Researcher: How does a binder grip a helix that mixes histidines, isoleucine and charged side chains, flanked by loops bearing acidic residues? That is the problem at this site on a KTSC domain-containing protein. The binder is a nanobody, numbered sequentially.

Target: MDRTAVRSREIALIGYDENTRVLEVTFRRGGVYRFKNVPADMHHKLIHAESIGTFFSGEIKGRYDYEKIS

Starting nanobody: QVQLQESGGGLVQPGGSLRLSCAASGFTENTYYLSWVRQAPGEGREWVSSISMRGGKTFYAKSVKGRFTIARDNVKNTLYLLMDSLKSDDTAVYYCAKLTRRNGELEPSWGQGTQVTVSS

A model of the two together, with the target as the first chain:
Amino acid sequence: MDRTAVRSREIALIGYDENTRVLEVTFRRGGVYRFKNVPADMHHKLIHAESIGTFFSGEIKGRYDYEKIS
Amino acid sequence: QVQLQESGGGLVQPGGSLRLSCAASGFTENTYYLSWVRQAPGEGREWVSSISMRGGKTFYAKSVKGRFTIARDNVKNTLYLLMDSLKSDDTAVYYCAKLTRRNGELEPSWGQGTQVTVSS
Repeated sequence: MDRTAVRSREIALIGYDENTRVLEVTFRRGGVYRFKNVPADMHHKLIHAESIGTFFSGEIKGRYDYEKIS
Repeated sequence: QVQLQESGGGLVQPGGSLRLSCAASGFTENTYYLSWVRQAPGEGREWVSSISMRGGKTFYAKSVKGRFTIARDNVKNTLYLLMDSLKSDDTAVYYCAKLTRRNGELEPSWGQGTQVTVSS
């Protein structure tokens, strides 16, 4: 999975695997989380958001099952 | 300041068609996506469609899939959005965007927008 740094106060890296539909988020304060069953259009909404952190908190956090992997 | 220039907006009736164009100064090797986003009155910006620079893969928001077609011309550095079967809900300012890696980070750039109004 390719990971890209983003401009956000909270989020350092975003990765997405279209085949598995896994969204990976690396937080600047620590922690890497994989969100399951995230559709590709949601990934595009996230990376095009005016505030990536605000969009994540409002539209992704709490809506998809996830696991912390570090 | 303006690096992306949209055109082709206008007033159309429901069921009508428009083609939006975006002249973009030089697509760079670090550009990941070219995209359209829109902003309806009183709403935040909504992603509409993207095309990847590598492989030319297209992506559409559920609300426009099957009605809109994104395309690019790399020689002319022009991005298009062909809009068919327009609905009143499509009324918005449409912005061309490019997502480019700059200083190690993914950074979007937007143009000034072109108004699309769908009204009977």

Modeller: Every structure and binding effect here is a computational prediction, not a measurement. Each step modifies the parent, the best design so far. Residues are the nanobody's unless marked as the target's.

Researcher: F59 in CDR2 rests against target E18, A40 and H44. With F59P, would the complex be more or less stable?

Modeller: Less stable, by prediction, so F59 stays. Proline touches only target H44, and S50 loses its hydrogen bond to that histidine. Proline's constrained backbone may disturb the neighbouring strand.

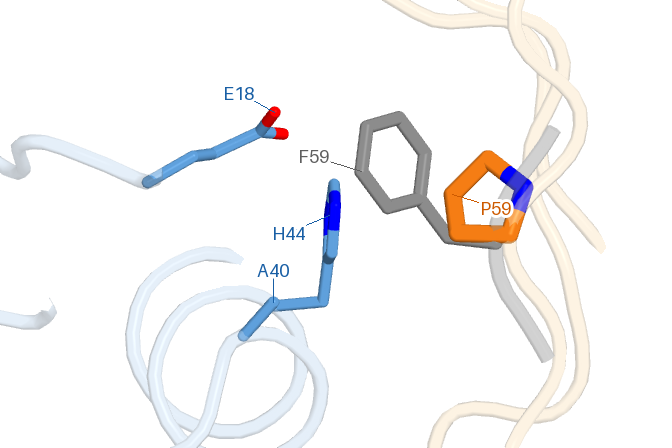
F59P beside target E18, A40 and H44, with the old side chain gray, the new one orange and target residues blue. The close-ups each come from a single predicted structure, whose polar contacts are dashed; the text counts only contacts that most of the models share.

Researcher: K57 forms a salt bridge with target E18. Which way does K57A shift affinity?

Modeller: Sharply downward in the prediction, so it is dropped. No reliable binding arrangement emerges, suggesting that this parent depends on the charge pair.

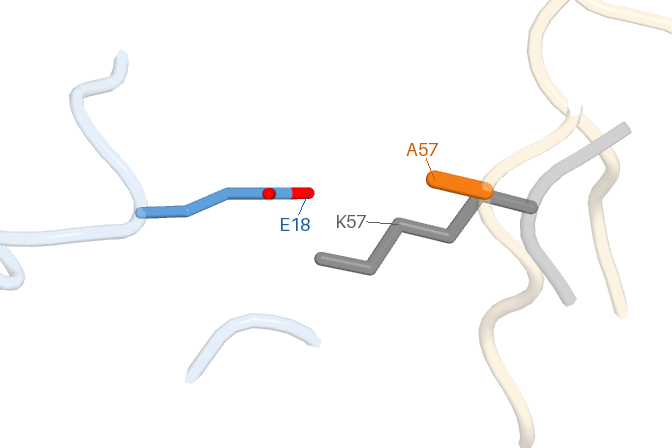
K57A with target E18.

Researcher: Imagine F59N/E105I. F59 touches target E18, A40 and H44, while E105 in CDR3 touches target A5 and pairs with target R7. How would affinity compare?

Modeller: Predicted affinity is higher, and this becomes the parent. N59 hydrogen-bonds to target H44, and I105 gives up the salt bridge while lying against target A5 and V6. Isoleucine plausibly suits those nonpolar residues, but either substitution could supply the gain.

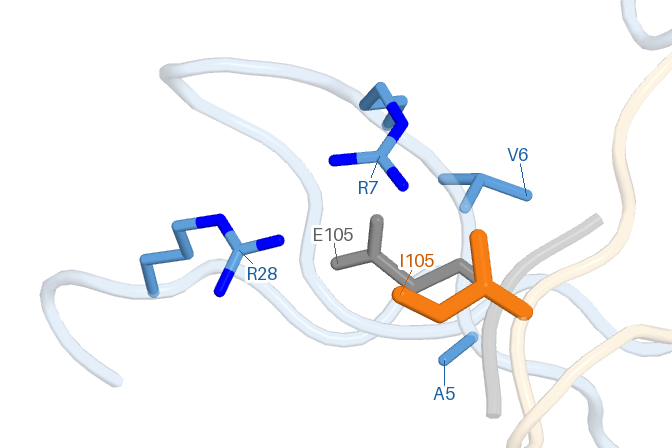
E105I with target A5, V6, R7 and R28.

Researcher: R101 in CDR3 only grazes target R3 and T4. Is R101L harmful or helpful?

Modeller: Roughly neutral, as modelled, and the parent stays. Leucine brushes target T4, while K57 loses packing against target E18 and L106 against target I47. Arginine apparently contributes little here.

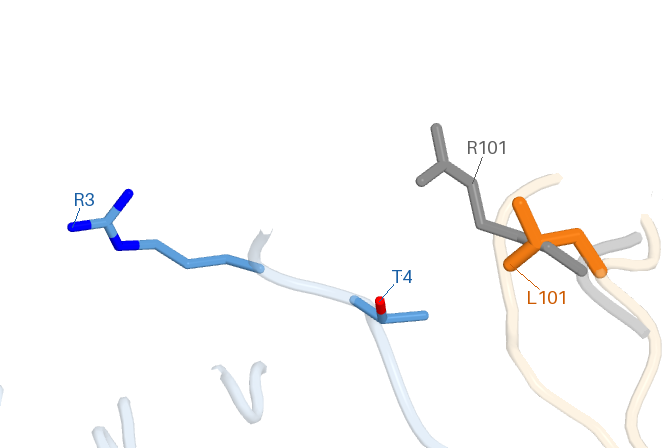
R101L with target R3 and T4.

Researcher: Would K57A/N59F/R102I/N103R make the complex more or less stable? K57 pairs with target E18, N59 bonds to target H44, and the two CDR3 residues make no lasting contact.

Modeller: About equally stable in the prediction, so none is kept. The salt bridge goes, F59 regains target E18 and A40, and positions 102 and 103 stay unengaged. The cost of losing K57 seems to depend on the surrounding sequence.

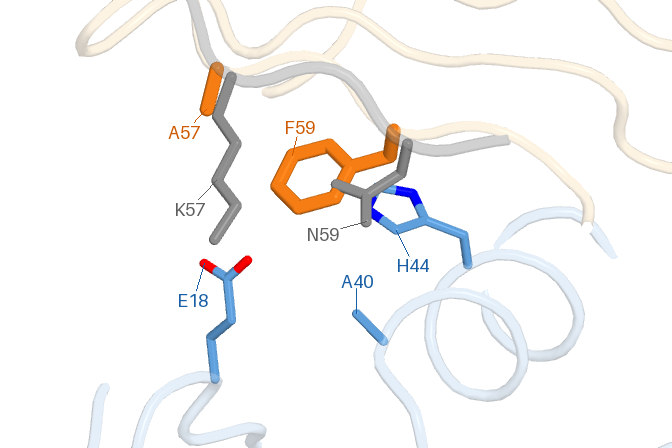
N59F and K57A with target E18, A40 and H44.

Researcher: P108 in CDR3 has no persistent contact with the target. In which direction does P108R move affinity?

Modeller: Upward, by prediction, giving a new parent. R108 hydrogen-bonds to the backbone of target I47 and A49 and leans on target I52. Arginine's reach and hydrogen-bond donors probably suit the carbonyls at this helix end. Elsewhere V37 meets target H48, L106 meets target V6 and R101 pairs with target D2, although I105 loses its packing and R45 its salt bridge to target E50.

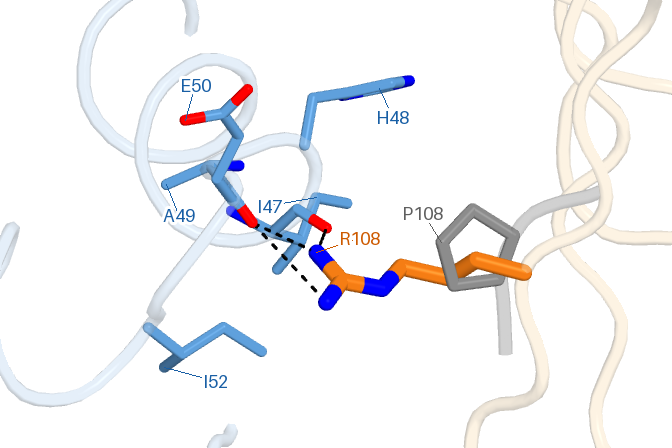
P108R with target I47, H48, A49, E50 and I52.

Researcher: Picture the parent with Y32W/S52R/N59F/R101K. Y32 in CDR1 grazes target T4, S52 is unengaged, N59 bonds to target H44, and R101 contacts target D2 and T4. How does affinity compare?

Modeller: It is predicted to be higher, and all four carry forward. W32 covers target H43 and I47, R52 forms a salt bridge with target E18, and F59 recovers its broader packing. K101 trades its salt bridge for a hydrogen bond to target T4, and E107 loses its pairing with target R7. Added aromatic surface and a second cation at target E18 may both help, though neither is isolated.

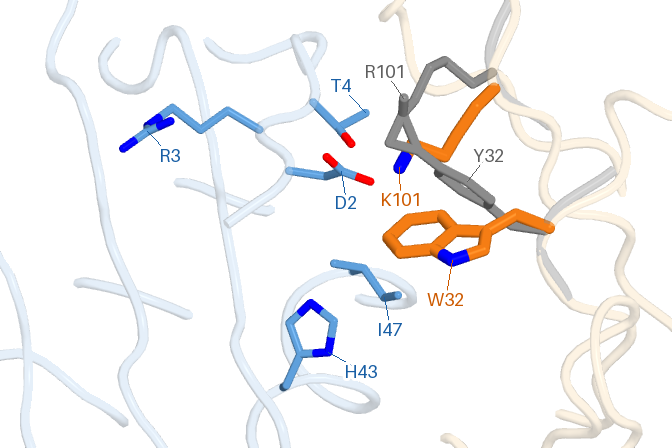
R101K and Y32W with target D2, T4, H43 and I47.

Researcher: L99 in CDR3 sits on target I47 and H48, and R108 holds the helix end. Does L99N/R108N help or harm?

Modeller: It greatly harms predicted binding and is dropped. N99 hydrogen-bonds to target H48 but leaves target I47, while N108 keeps only the backbone bond to target I47. Asparagine may be too polar at one position and too short at the other.

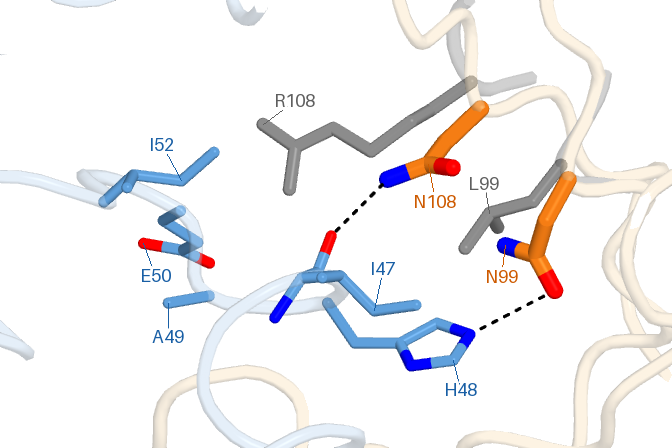
R108N and L99N with target I47, H48, A49 and I52.

Researcher: S50 hydrogen-bonds to target H44, which F59 also covers. Would S50F/F59L leave the complex more or less stable?

Modeller: Much less stable, as computed, so the parent stands. The variant cannot be placed reliably on the target. Phenylalanine removes the hydroxyl and probably crowds the histidine, though F59L may contribute.

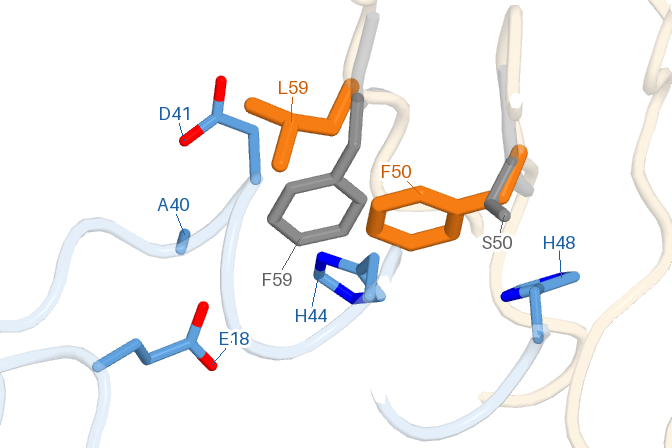
F59L and S50F with target E18, A40, H44 and H48.

Researcher: Where does Y33L/F59N/G104H/R108F send affinity? Y33 lies on target H44 and I47, F59 on target E18, A40 and H44. G104 bonds backbone to backbone with target A5, and R108 holds the helix end.

Modeller: Steeply downward in the prediction, and none is retained. L33 loses target I47, N59 contacts only target H44, and H104 preserves the backbone bond. F108 touches target H48 without arginine's hydrogen bonds, and S50's bond also disappears. Since N59 appears in an earlier improvement, positions 33 and 108 are likelier causes.

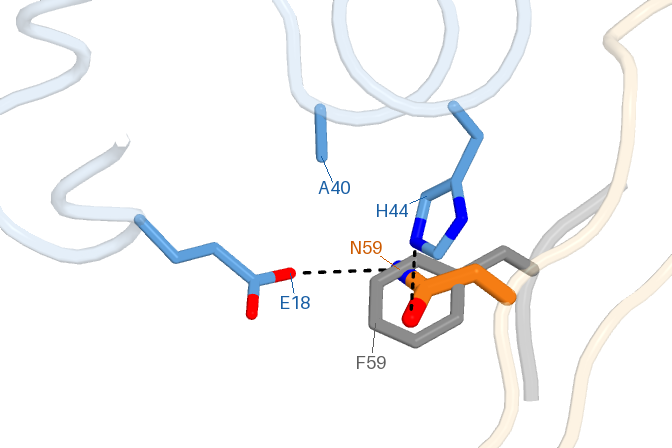
F59N with target E18, A40 and H44.

Researcher: Suppose the parent carries W32S/Y33L/S35Y/R108A. The two aromatics cover target H43, H44 and I47, S35 hydrogen-bonds to target H48, and R108 bonds to target backbone. How would affinity compare?

Modeller: Expected affinity is far lower, so the parent remains. There is no dependable structure to read. Three side chains shrink while a small one becomes bulky, which could create both gaps and clashes.

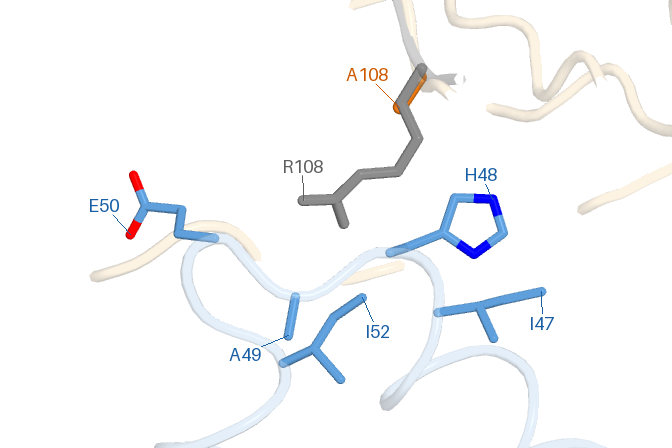
R108A, laid onto the parent's pose, with target I47, A49 and I52.

Researcher: G104 and L106 both make backbone hydrogen bonds with target A5, and L106 touches target V6. Is G104L/L106V helpful or harmful?

Modeller: Very harmful, by prediction, and it is discarded. Both backbone bonds survive, but V106 meets target T4 instead of V6, K101 loses its hydrogen bond, and W32 leaves target H43. The loop may need glycine's flexibility, leucine's reach or both.

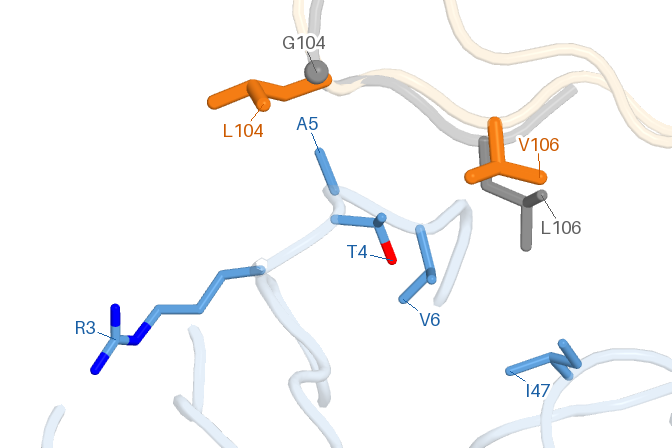
L106V and G104L with target T4, A5 and V6.

Researcher: Would Y33P/R52H/I105T/R108G stabilize or destabilize the complex? Y33 and R108 grip the target helix, R52 pairs with target E18, and I105 now only skims target T4 and A5.

Modeller: It is predicted to destabilize it severely, so nothing changes. No trustworthy arrangement results. Removing a ring, a charge pair and side-chain hydrogen bonds together probably costs too much.

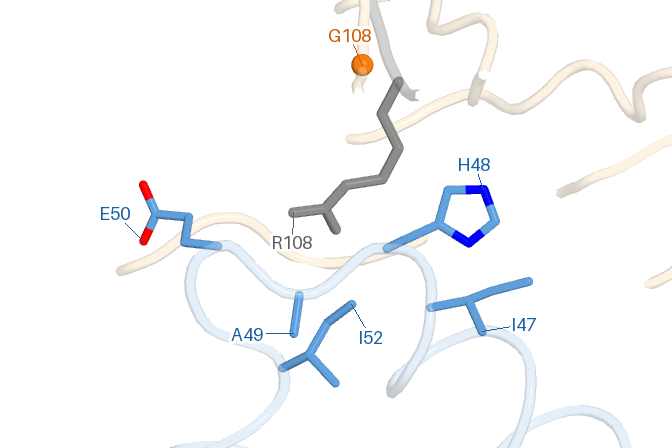
R108G, laid onto the parent's pose, with target I47, A49 and I52.

Researcher: Which way does Y33H/S35N/R52Y/F59N shift affinity? Y33 and F59 both touch target H44, S35 bonds to target H48, and R52 pairs with target E18.

Modeller: Far downward, as modelled, and the set is rejected. Its contacts are too uncertain to describe. Lost nonpolar surface, lost charge and crowding at position 35 are all plausible causes.

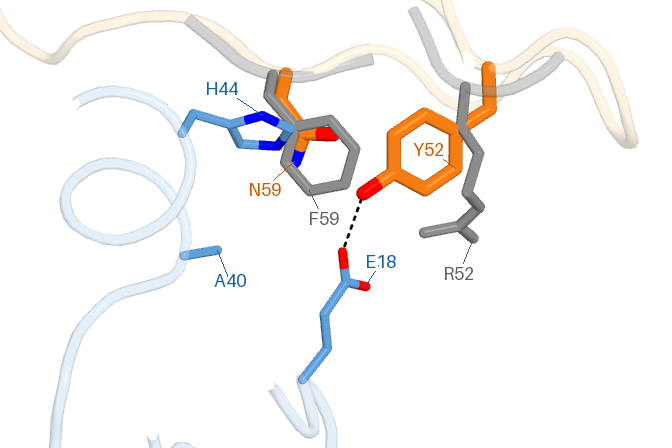
F59N and R52Y with target E18, A40 and H44.

Researcher: Imagine L34M/G55D/K57A/R102I. Of these residues only K57 engages the target, through its salt bridge. How does affinity compare with the parent's?

Modeller: Predicted affinity is comparable, and the parent is kept. None of the new residues makes a lasting contact. R52 may make K57 dispensable by offering target E18 another partner.

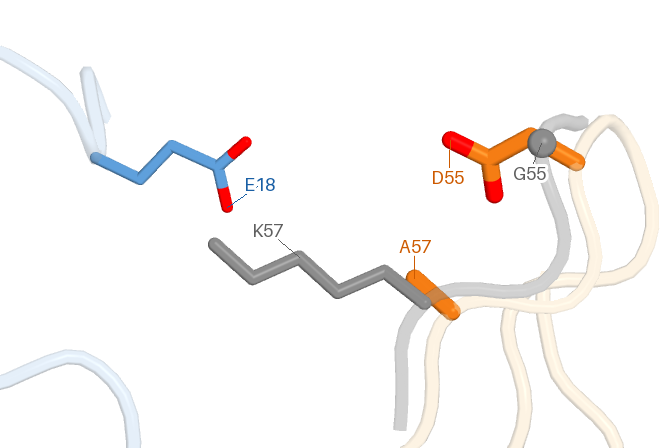
K57A and G55D with target E18.

Researcher: S35 bonds to and rests against target H48, while I105 skims target T4 and A5. Does S35Q/I105E harm or help?

Modeller: It harms predicted binding greatly and is dropped, with no convincing complex to inspect. Glutamine may be too long beside the histidine, but restoring glutamate at 105 could also cost something.

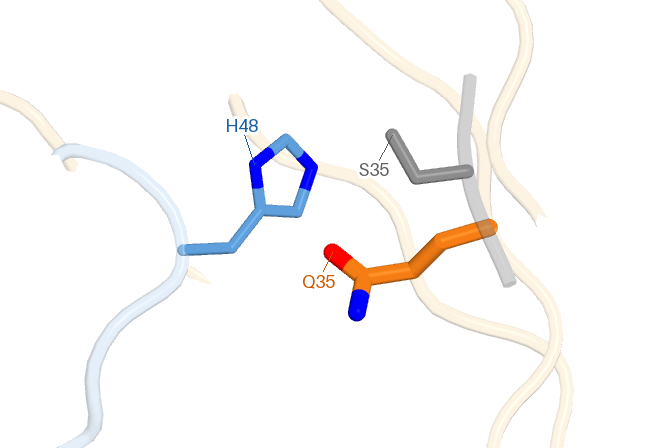
S35Q with target H48.

Researcher: Neither L34 in CDR1 nor T58 in CDR2 steadily touches the target. With L34M/T58I, is the complex more or less stable?

Modeller: About equally stable, as computed, so the parent stays. Both replacements also lack steady contacts, which probably explains the tolerance.

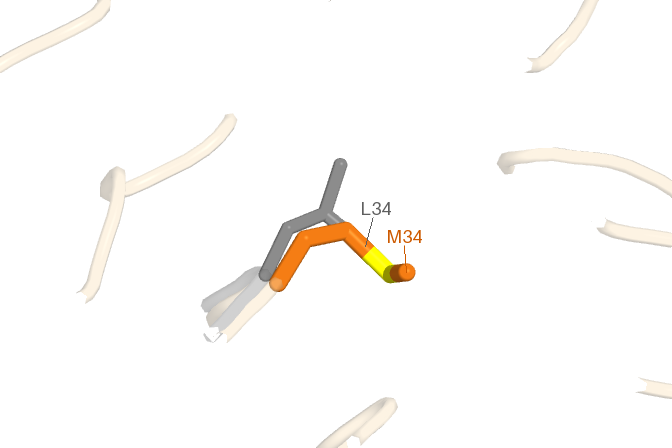
L34M, with no target residue near enough to draw.

Researcher: In which direction does K57A/L99P/R102I/I105V move affinity? K57 pairs with target E18, L99 covers target I47 and H48, R102 is unengaged, and I105 makes only glancing contact.

Modeller: Strongly downward, by prediction, and none carries forward. A57 and I102 are unengaged, V105 meets target A5 and R7, and P99 loses target I47. Because K57A and R102I are tolerated together elsewhere, suspicion falls mainly on proline, through lost packing or backbone strain.

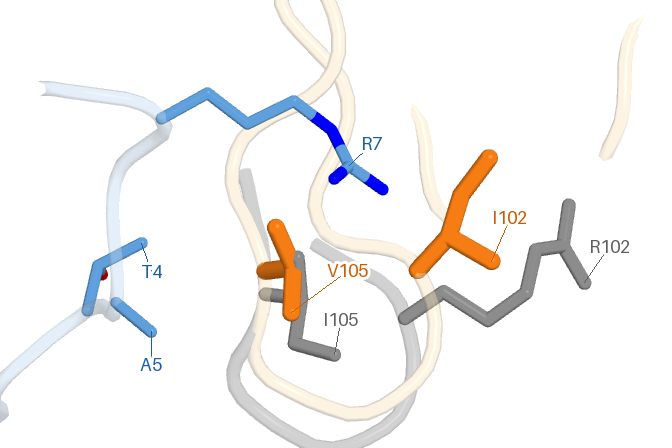
I105V and R102I with target T4, A5 and R7.

Researcher: Consider S50I alone, replacing the serine that hydrogen-bonds to target H44. How would affinity compare?

Modeller: Modelled affinity is much lower, so serine stays. Isoleucine touches target H44 and H48 but cannot make the bond. Meanwhile W32 loses target H43, Y33 loses target H44, and V37 loses target H48. Despite new polar contacts from W47 and E107, the added bulk seems to unseat the helix.

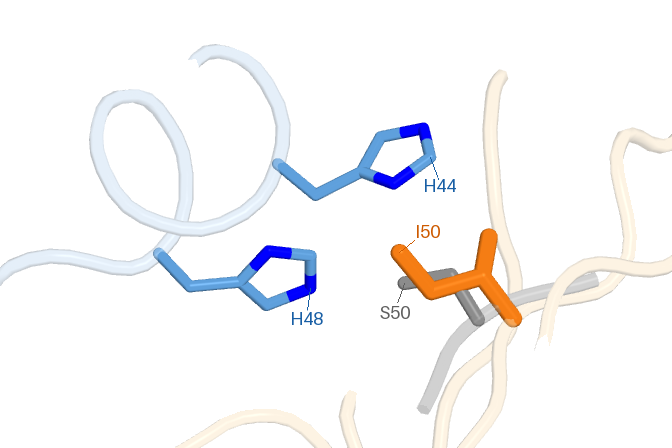
S50I with target H44 and H48.

Researcher: Which design is best overall?

Modeller: The one from the seventh step, predicted to bind far better than the start, with a confidently modelled interface. It carries Y32W/S52R/R101K/E105I/P108R, with position 59 back at phenylalanine.

Final nanobody: QVQLQESGGGLVQPGGSLRLSCAASGFTENTWYLSWVRQAPGEGREWVSSIRMRGGKTFYAKSVKGRFTIARDNVKNTLYLLMDSLKSDDTAVYYCAKLTKRNGILERSWGQGTQVTVSS

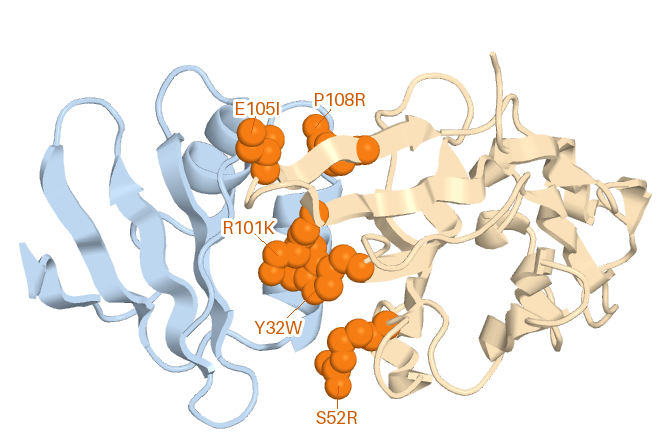
The final complex, with the target pale blue, the nanobody pale orange and side chains that differ from the start as orange spheres.

Researcher: What does this target want from a binder?

Modeller: The predictions favor aromatic and aliphatic cover for the target helix, from W32, Y33, F59, L99 and framework V37 and W47. Within that cover, they favor small hydroxyl side chains at 50 and 35, bonding to target H44 and H48 respectively. Around it, they favor arginine at 108 for the helix-end backbone, a cation at 52 or 57 for target E18, and G104 and L106 pairing with the backbone of target A5.

They disfavor bulk at 50 and probably 35, proline in place of packing residues, and loss of R108. Positions 34, 58 and 102 appear tolerant. Single substitutions support the advice on 50, 57, 108 and proline at 59, while the rest is inferred from combined changes and modelled contacts.